The binder covered a surface of helices and adjoining loops, rich in aromatic and aliphatic side chains, on an integron-associated effector binding protein domain-containing protein from Companilactobacillus. All structures were predicted, and each verdict on binding was computed from the modelled interface rather than measured.

Target sequence: MILHKIKSIRTNNFNDPEMFSKVIDLWSKSVVNIPENKIRYGIYHNYQSDYRGDYSLTTAIEDKNDMSGILIPDSNKYITYTDDSNDVPKLWKQVWLDEDNKKIIRKYDHDFEKYYPDGTVEVYISVK

Starting minibinder, of 63 residues: NRAERILRKQLRELKRFLRSVRRALRGAKAAGAPGSIVRFYEALKKLVESFIRMFEVLIEFAR

This is the structural model for those sequences.
Amino acid sequence: MILHKIKSIRTNNFNDPEMFSKVIDLWSKSVVNIPENKIRYGIYHNYQSDYRGDYSLTTAIEDKNDMSGILIPDSNKYITYTDDSNDVPKLWKQVWLDEDNKKIIRKYDHDFEKYYPDGTVEVYISVK
Amino acid sequence: NRAERILRKQLRELKRFLRSVRRALRGAKAAGAPGSIVRFYEALKKLVESFIRMFEVLIEFAR
């Protein structure tokens, strides 16, 4: 699928003292321009290494007409993490636990958070 | 370690910000602000709370 890119940042979870400010600024500036009925994507990509390395985070929406959008290959295999409380940090904690315990083997091409208008959130992890 | 220091500094800032957001939300409700304004502050509060939980997870993994 191809997604219309809104805005991107480059950061690191562990060594960027600006990480919170970059992420909050990214979402606040992106949301202003998104219709309320659109599914919103937070796309993690261009990984330096694993989840401890540098990565890009791109906000996006579905748009059939944007030929310059971010391509998510249809052939990608995903494991979907969900939670009744839509607790995104809890989902990422479980991803990293599963990865560290070798329960999943991540591909590290594109992973994404999918935000539905009703407040539901799903985390898609690309696996080998 | 350095990663923990970076994370804990941001976590302290987040907690201070959350207190400010909670104050603003209470003030808006007490003043009878429009529903759209109250919903904005409620959404902001949930976002900041989520970031606080994320930083707590990151500190756990930084060790």

Each mutant was compared with the parent sequence, meaning the best design up to that point. Replacements always refer to the binder.

With L14F/R53Y, the binder was predicted to grip the target worse. In its first helix, Phe14 met target Phe20 as leucine had. In its second, Tyr53 lay against target Pro89 and Lys90 but gave up arginine's salt bridge to Asp87, a plausible cost. Binder Gln10 also lost hydrogen bonds to the target backbone.

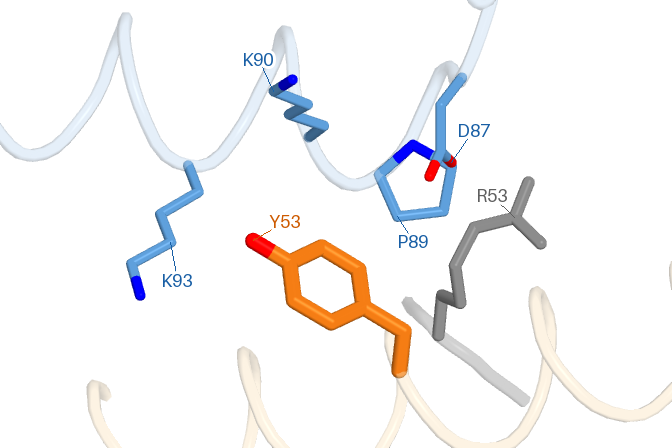
R53Y is shown near target Asp87, Pro89 and Lys90, with the old side chain gray, the new one orange and target residues blue. Only one of the repeated predictions is pictured each time, with dashes for its possible hydrogen bonds; a bond that most other predictions lack is treated as absent in the text.

Carrying I6W/L47Y, the binder was expected to attach less firmly. Ile6 had rested on the target loop at Asn15 and Pro17, whereas tryptophan kept only Pro17. Tyr47 preserved leucine's contact with target Ile24. Binder Gln10 again lost hydrogen bonds, perhaps because the bulky indole altered the fit against the loop.

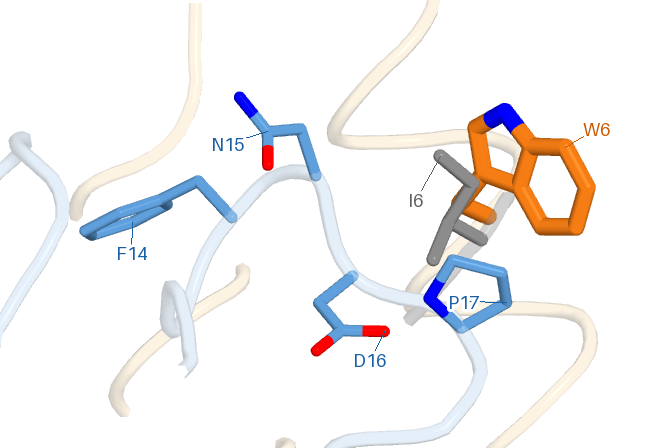
I6W is shown beside target Asn15 and Pro17.

The I6F/F61Y mutant bound far worse in the prediction. Phe6 spread along the target loop from Phe14 to Pro17, but Tyr61 retained only target Tyr51 and Trp96. It lost phenylalanine's contacts with Phe14, Lys93 and Leu97 and the backbone hydrogen bond to Arg52, suggesting that the binder's C-terminal end was less well seated.

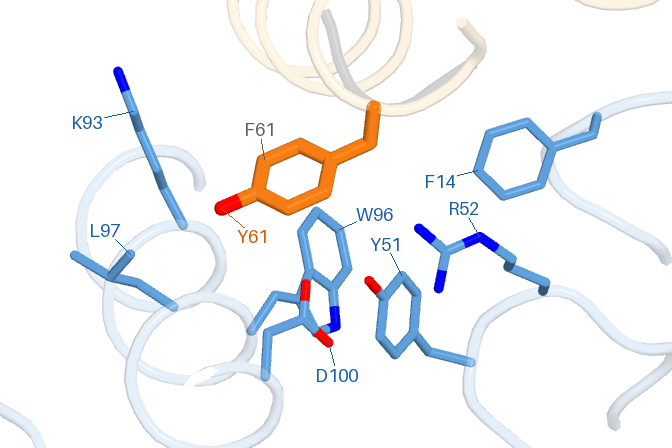
F61Y is shown among target Phe14, Tyr51, Arg52 and Trp96.

As for I6L/F61Y, modelled binding resembled that of the parent sequence. Leu6 touched only target Asn15, while Tyr61 now kept target Phe14 and the bond to Arg52, along with Tyr51 and Trp96. Since only position 6 distinguished this mutant from the previous one, the earlier large loss pointed to Phe6, at least in combination with Tyr61.

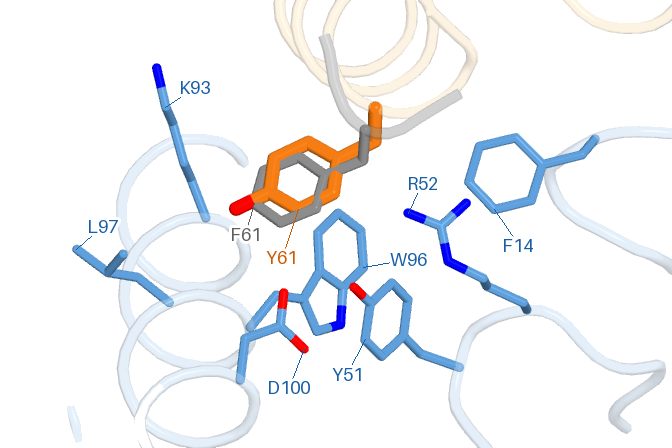
F61Y is shown with target Phe14, Tyr51, Arg52 and Trp96.

With L7S/V57Y, the computed grip was weaker. Position 7 only grazed the target as either leucine or serine. Val57 had fitted against target Lys93 and Trp96, whereas tyrosine exchanged Trp96 for Pro89, and binder Met54 lost target Trp92. The ring may have been too large for this site, although serine could also have destabilized the first helix.

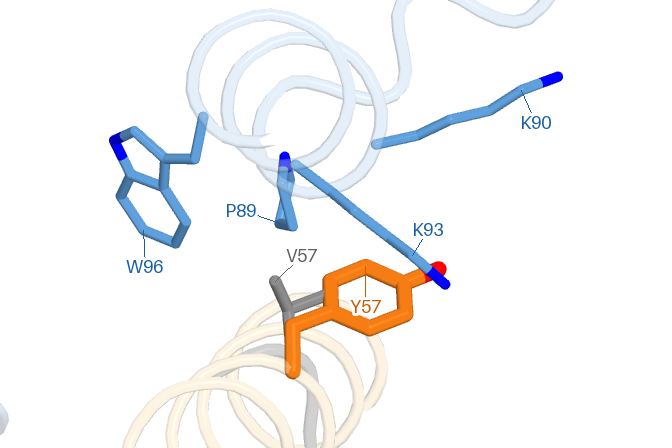
V57Y is shown against target Pro89, Lys93 and Trp96.

Carrying L58V/E60H, the binder was predicted to hold less firmly. Val58 retained leucine's target partners, Asn13, Phe14 and Trp96. Histidine, being largely uncharged, made no lasting contact where Glu60 had formed a salt bridge with target Lys93. That loss offered the simplest explanation, though valine is also a poorer helix former than leucine.

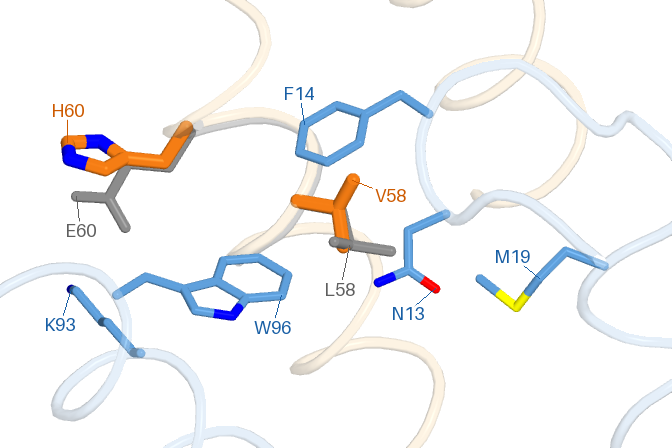
L58V/E60H is shown with target Asn13, Phe14, Lys93 and Trp96.

The A43Y/F55Y mutant was predicted to bind better and became the parent sequence. Tyr43 reached target Val31 from a position where alanine had made no stable contact. Tyr55 preserved the ring's packing against target Met19 and Phe20 and added a hydrogen bond to the Phe20 backbone. Either the wider hydrophobic coverage or the new bond could have accounted for the gain.

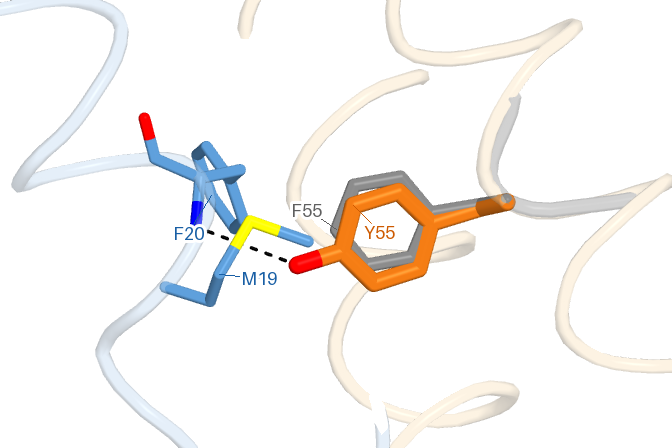
F55Y is shown beside target Met19 and Phe20.

For Q10S/F51L, modelled binding was tighter, and both replacements were carried forward. Ser10 still touched target Phe20 but gave up glutamine's hydrogen bonds to the Asp16 and Met19 backbone. Leu51 kept target Val23 and Ile24 while releasing Met19 and Phe20. Meanwhile binder Tyr43 and Leu47 gained target Trp27, and binder Val57 gained Pro89. The smaller side chains may together have let the second helix settle more closely.

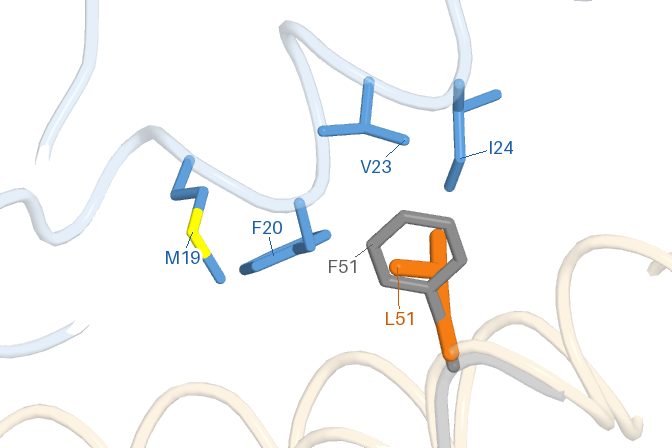
F51L is shown among target Met19, Phe20, Val23 and Ile24.

With L47F/Y55A, the predicted grip was about the same, and the parent sequence was retained. Phe47 added target Val23 to leucine's Ile24 and Trp27. Ala55 lost target Met19 and the hydrogen bond but still touched Phe20, which binder Leu51 and Met54 now also reached. This repacking may have offset the missing tyrosine.

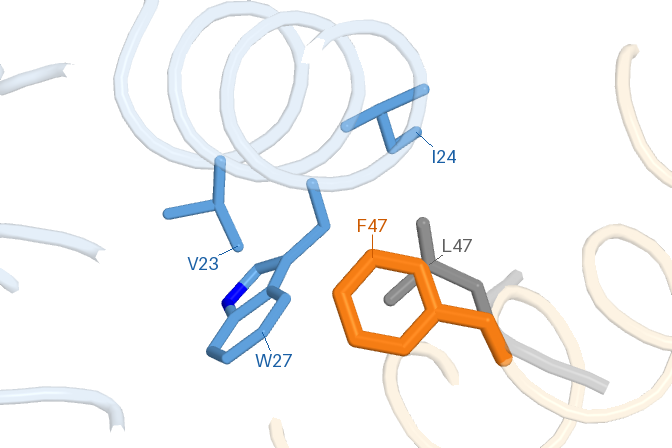
L47F is shown against target Val23, Ile24 and Trp27.

Carrying S10Y/V57Q, the binder was expected to attach far less firmly. Tyr10 reached target Pro17 as well as Phe20, but binder Ala3 and Ile6 lost their hold on the target loop, as though the ring had wedged them away. Gln57, a polar residue in place of valine, lost target Trp96. Either disturbance could have contributed.

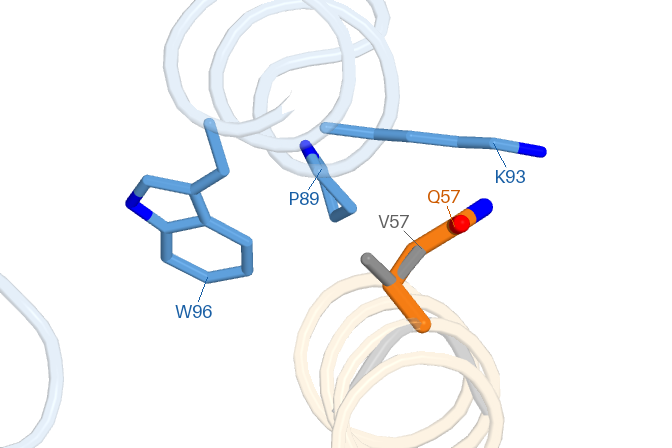
V57Q is shown near target Pro89, Lys93 and Trp96.

The R2M/Y55F mutant bound about as well in the model. Arg2 had merely brushed target Asn15, and methionine found no regular partner. Phe55 packed against target Met19 and Phe20 without tyrosine's hydrogen bond. The hydroxyl thus appeared dispensable here, hinting that Tyr43 had mattered more in the earlier pair.

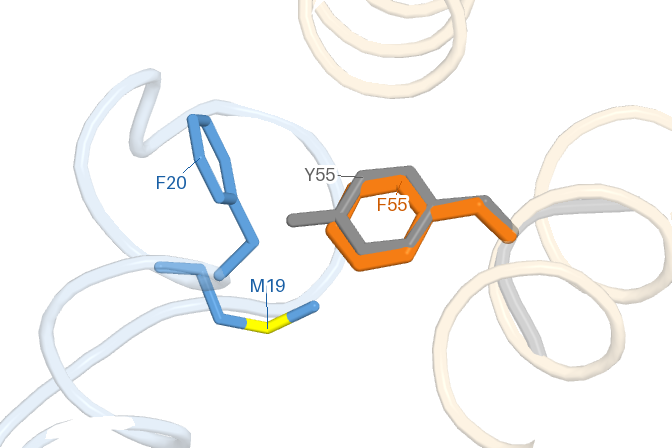
Y55F is shown with target Met19 and Phe20.

In the case of I6M/F61V, computed binding was similar to that of the parent sequence. Met6 added target Phe14 and Asp16 to isoleucine's contacts, while the smaller Val61 kept only target Phe14 and Trp96. Methionine covered the same loop residues as Phe6 had, so flexibility may have mattered more than coverage.

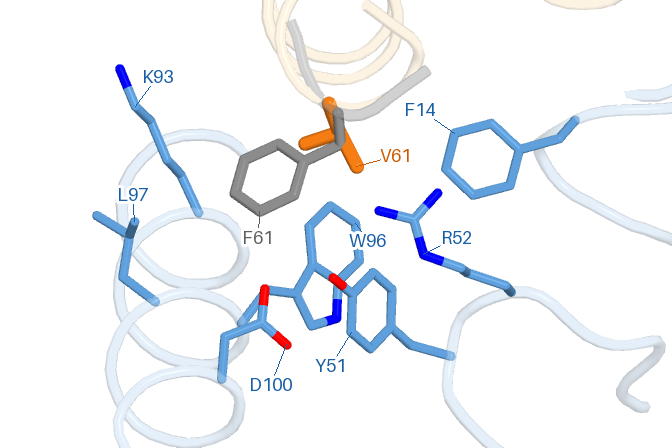
F61V is shown among target Phe14, Tyr51, Trp96 and Leu97.

With A3S/I6L, the modelled grip was essentially unchanged. Ser3 kept alanine's contact with target Phe14 and added a hydrogen bond to its backbone, while Leu6 matched isoleucine against target Asn15 and Pro17. The new bond may simply have replaced one to water.

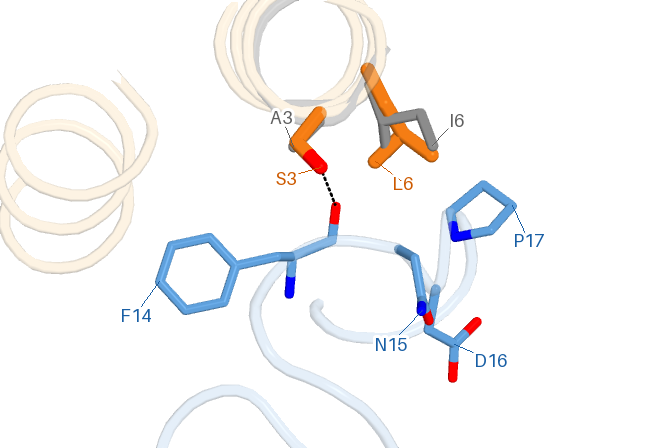
A3S/I6L is shown along target Phe14, Asn15, Asp16 and Pro17.

Carrying F61M/A62E, the binder was predicted to attach about as firmly. Met61 kept target Trp96, Leu97 and the backbone bond to Arg52, but lost Phe14, Tyr51 and Lys93. Glu62 touched target Phe14, as alanine had, and formed a salt bridge with Arg52, possibly balancing the reduced packing.

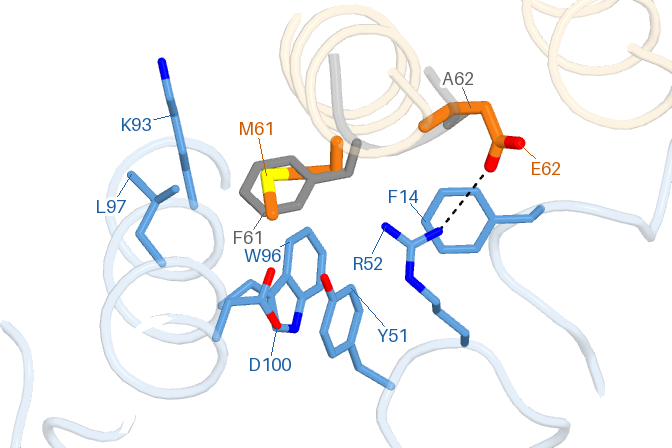
F61M/A62E is shown with target Phe14, Arg52, Trp96 and Leu97.

The R2Q/M54L mutant was expected to bind about as well as the parent sequence. Gln2 lost arginine's marginal contact with target Asn15. Leu54 stayed on target Pro89 but no longer reached Trp92 or Trp96 as the longer methionine had. The contacts did not explain why this loss was tolerated.

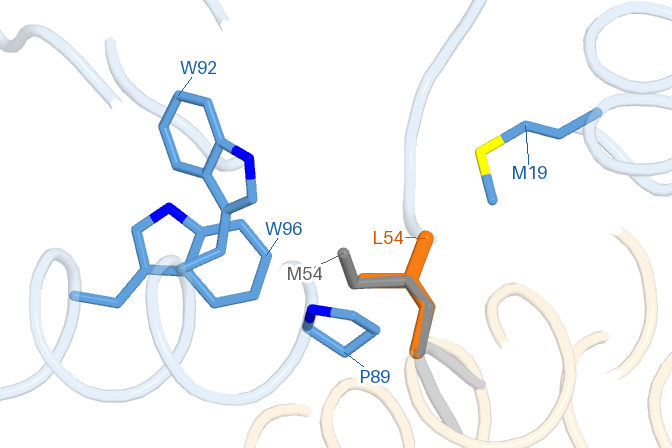
M54L is shown near target Pro89, Trp92 and Trp96.

For L51A/Y55A, predicted binding was again comparable. Ala51 lost target Val23 and Ile24, and Ala55 lost target Met19 and the hydrogen bond. Both alanines touched target Phe20, as did binder Met54, while binder Leu47 exchanged target Ile24 for Ser28. Small, helix-favoring residues may have permitted an alternative close fit.

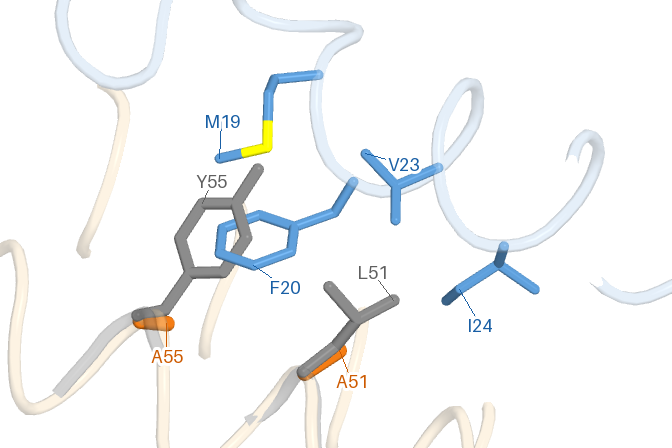
L51A/Y55A is shown against target Met19, Phe20, Val23 and Ile24.

With L7Q/A62V, the computed grip remained about the same. Gln7 formed a hydrogen bond to the backbone of target Asn13, which leucine had scarcely reached, while Val62 only skimmed target Phe14, where alanine had packed. These effects were presumably small or cancelled each other.

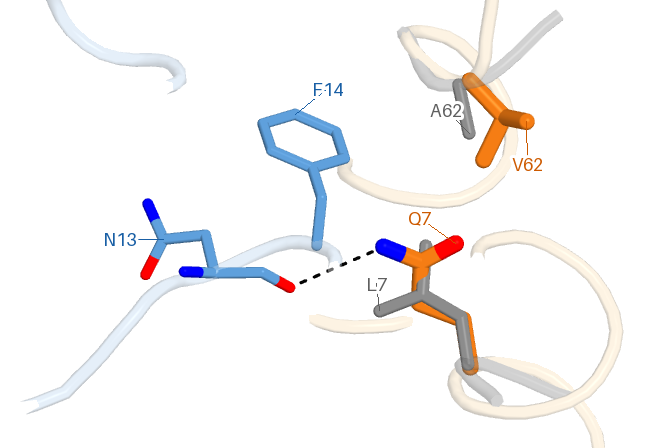
L7Q/A62V is shown beside target Asn13 and Phe14.

The best design overall therefore carried Q10S/A43Y/F51L/F55Y. Its interface was modelled with confidence, and it was predicted to bind far better than the starting design.

Final sequence: NRAERILRKSLRELKRFLRSVRRALRGAKAAGAPGSIVRFYEYLKKLVESLIRMYEVLIEFAR

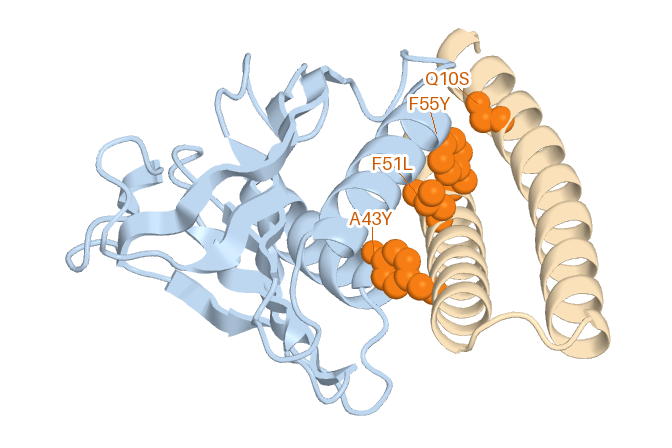
The final complex is shown with the target pale blue, the binder pale orange and the side chains that differ from the start as orange spheres.

Taken together, the predictions favored a continuous hydrophobic face on the binder's second helix. Tyr43, Leu47 and Leu51 covered the target patch of Val23, Ile24, Trp27 and Val31, while Met54, a compact Val57, Leu58 and Phe61 gathered around target Trp96. Alongside this face, binder Arg53 and Glu60 paired with target Asp87 and Lys93, and binder Arg39 with target Glu36. On the first helix, the favored designs had a small residue at position 10, beside target Phe20, and a nonaromatic hydrophobic one at position 6. Binder positions 51, 54, 55 and 61 accepted smaller nonpolar side chains, and extra polar bonds from positions 3, 7 and 62 brought no evident gain.

The predictions disfavored aromatic rings at binder positions 6 and 10, large or polar residues at 57, and removal of the charges at 53 and 60. Because replacements were made in pairs, these preferences remained inferences about the individual positions.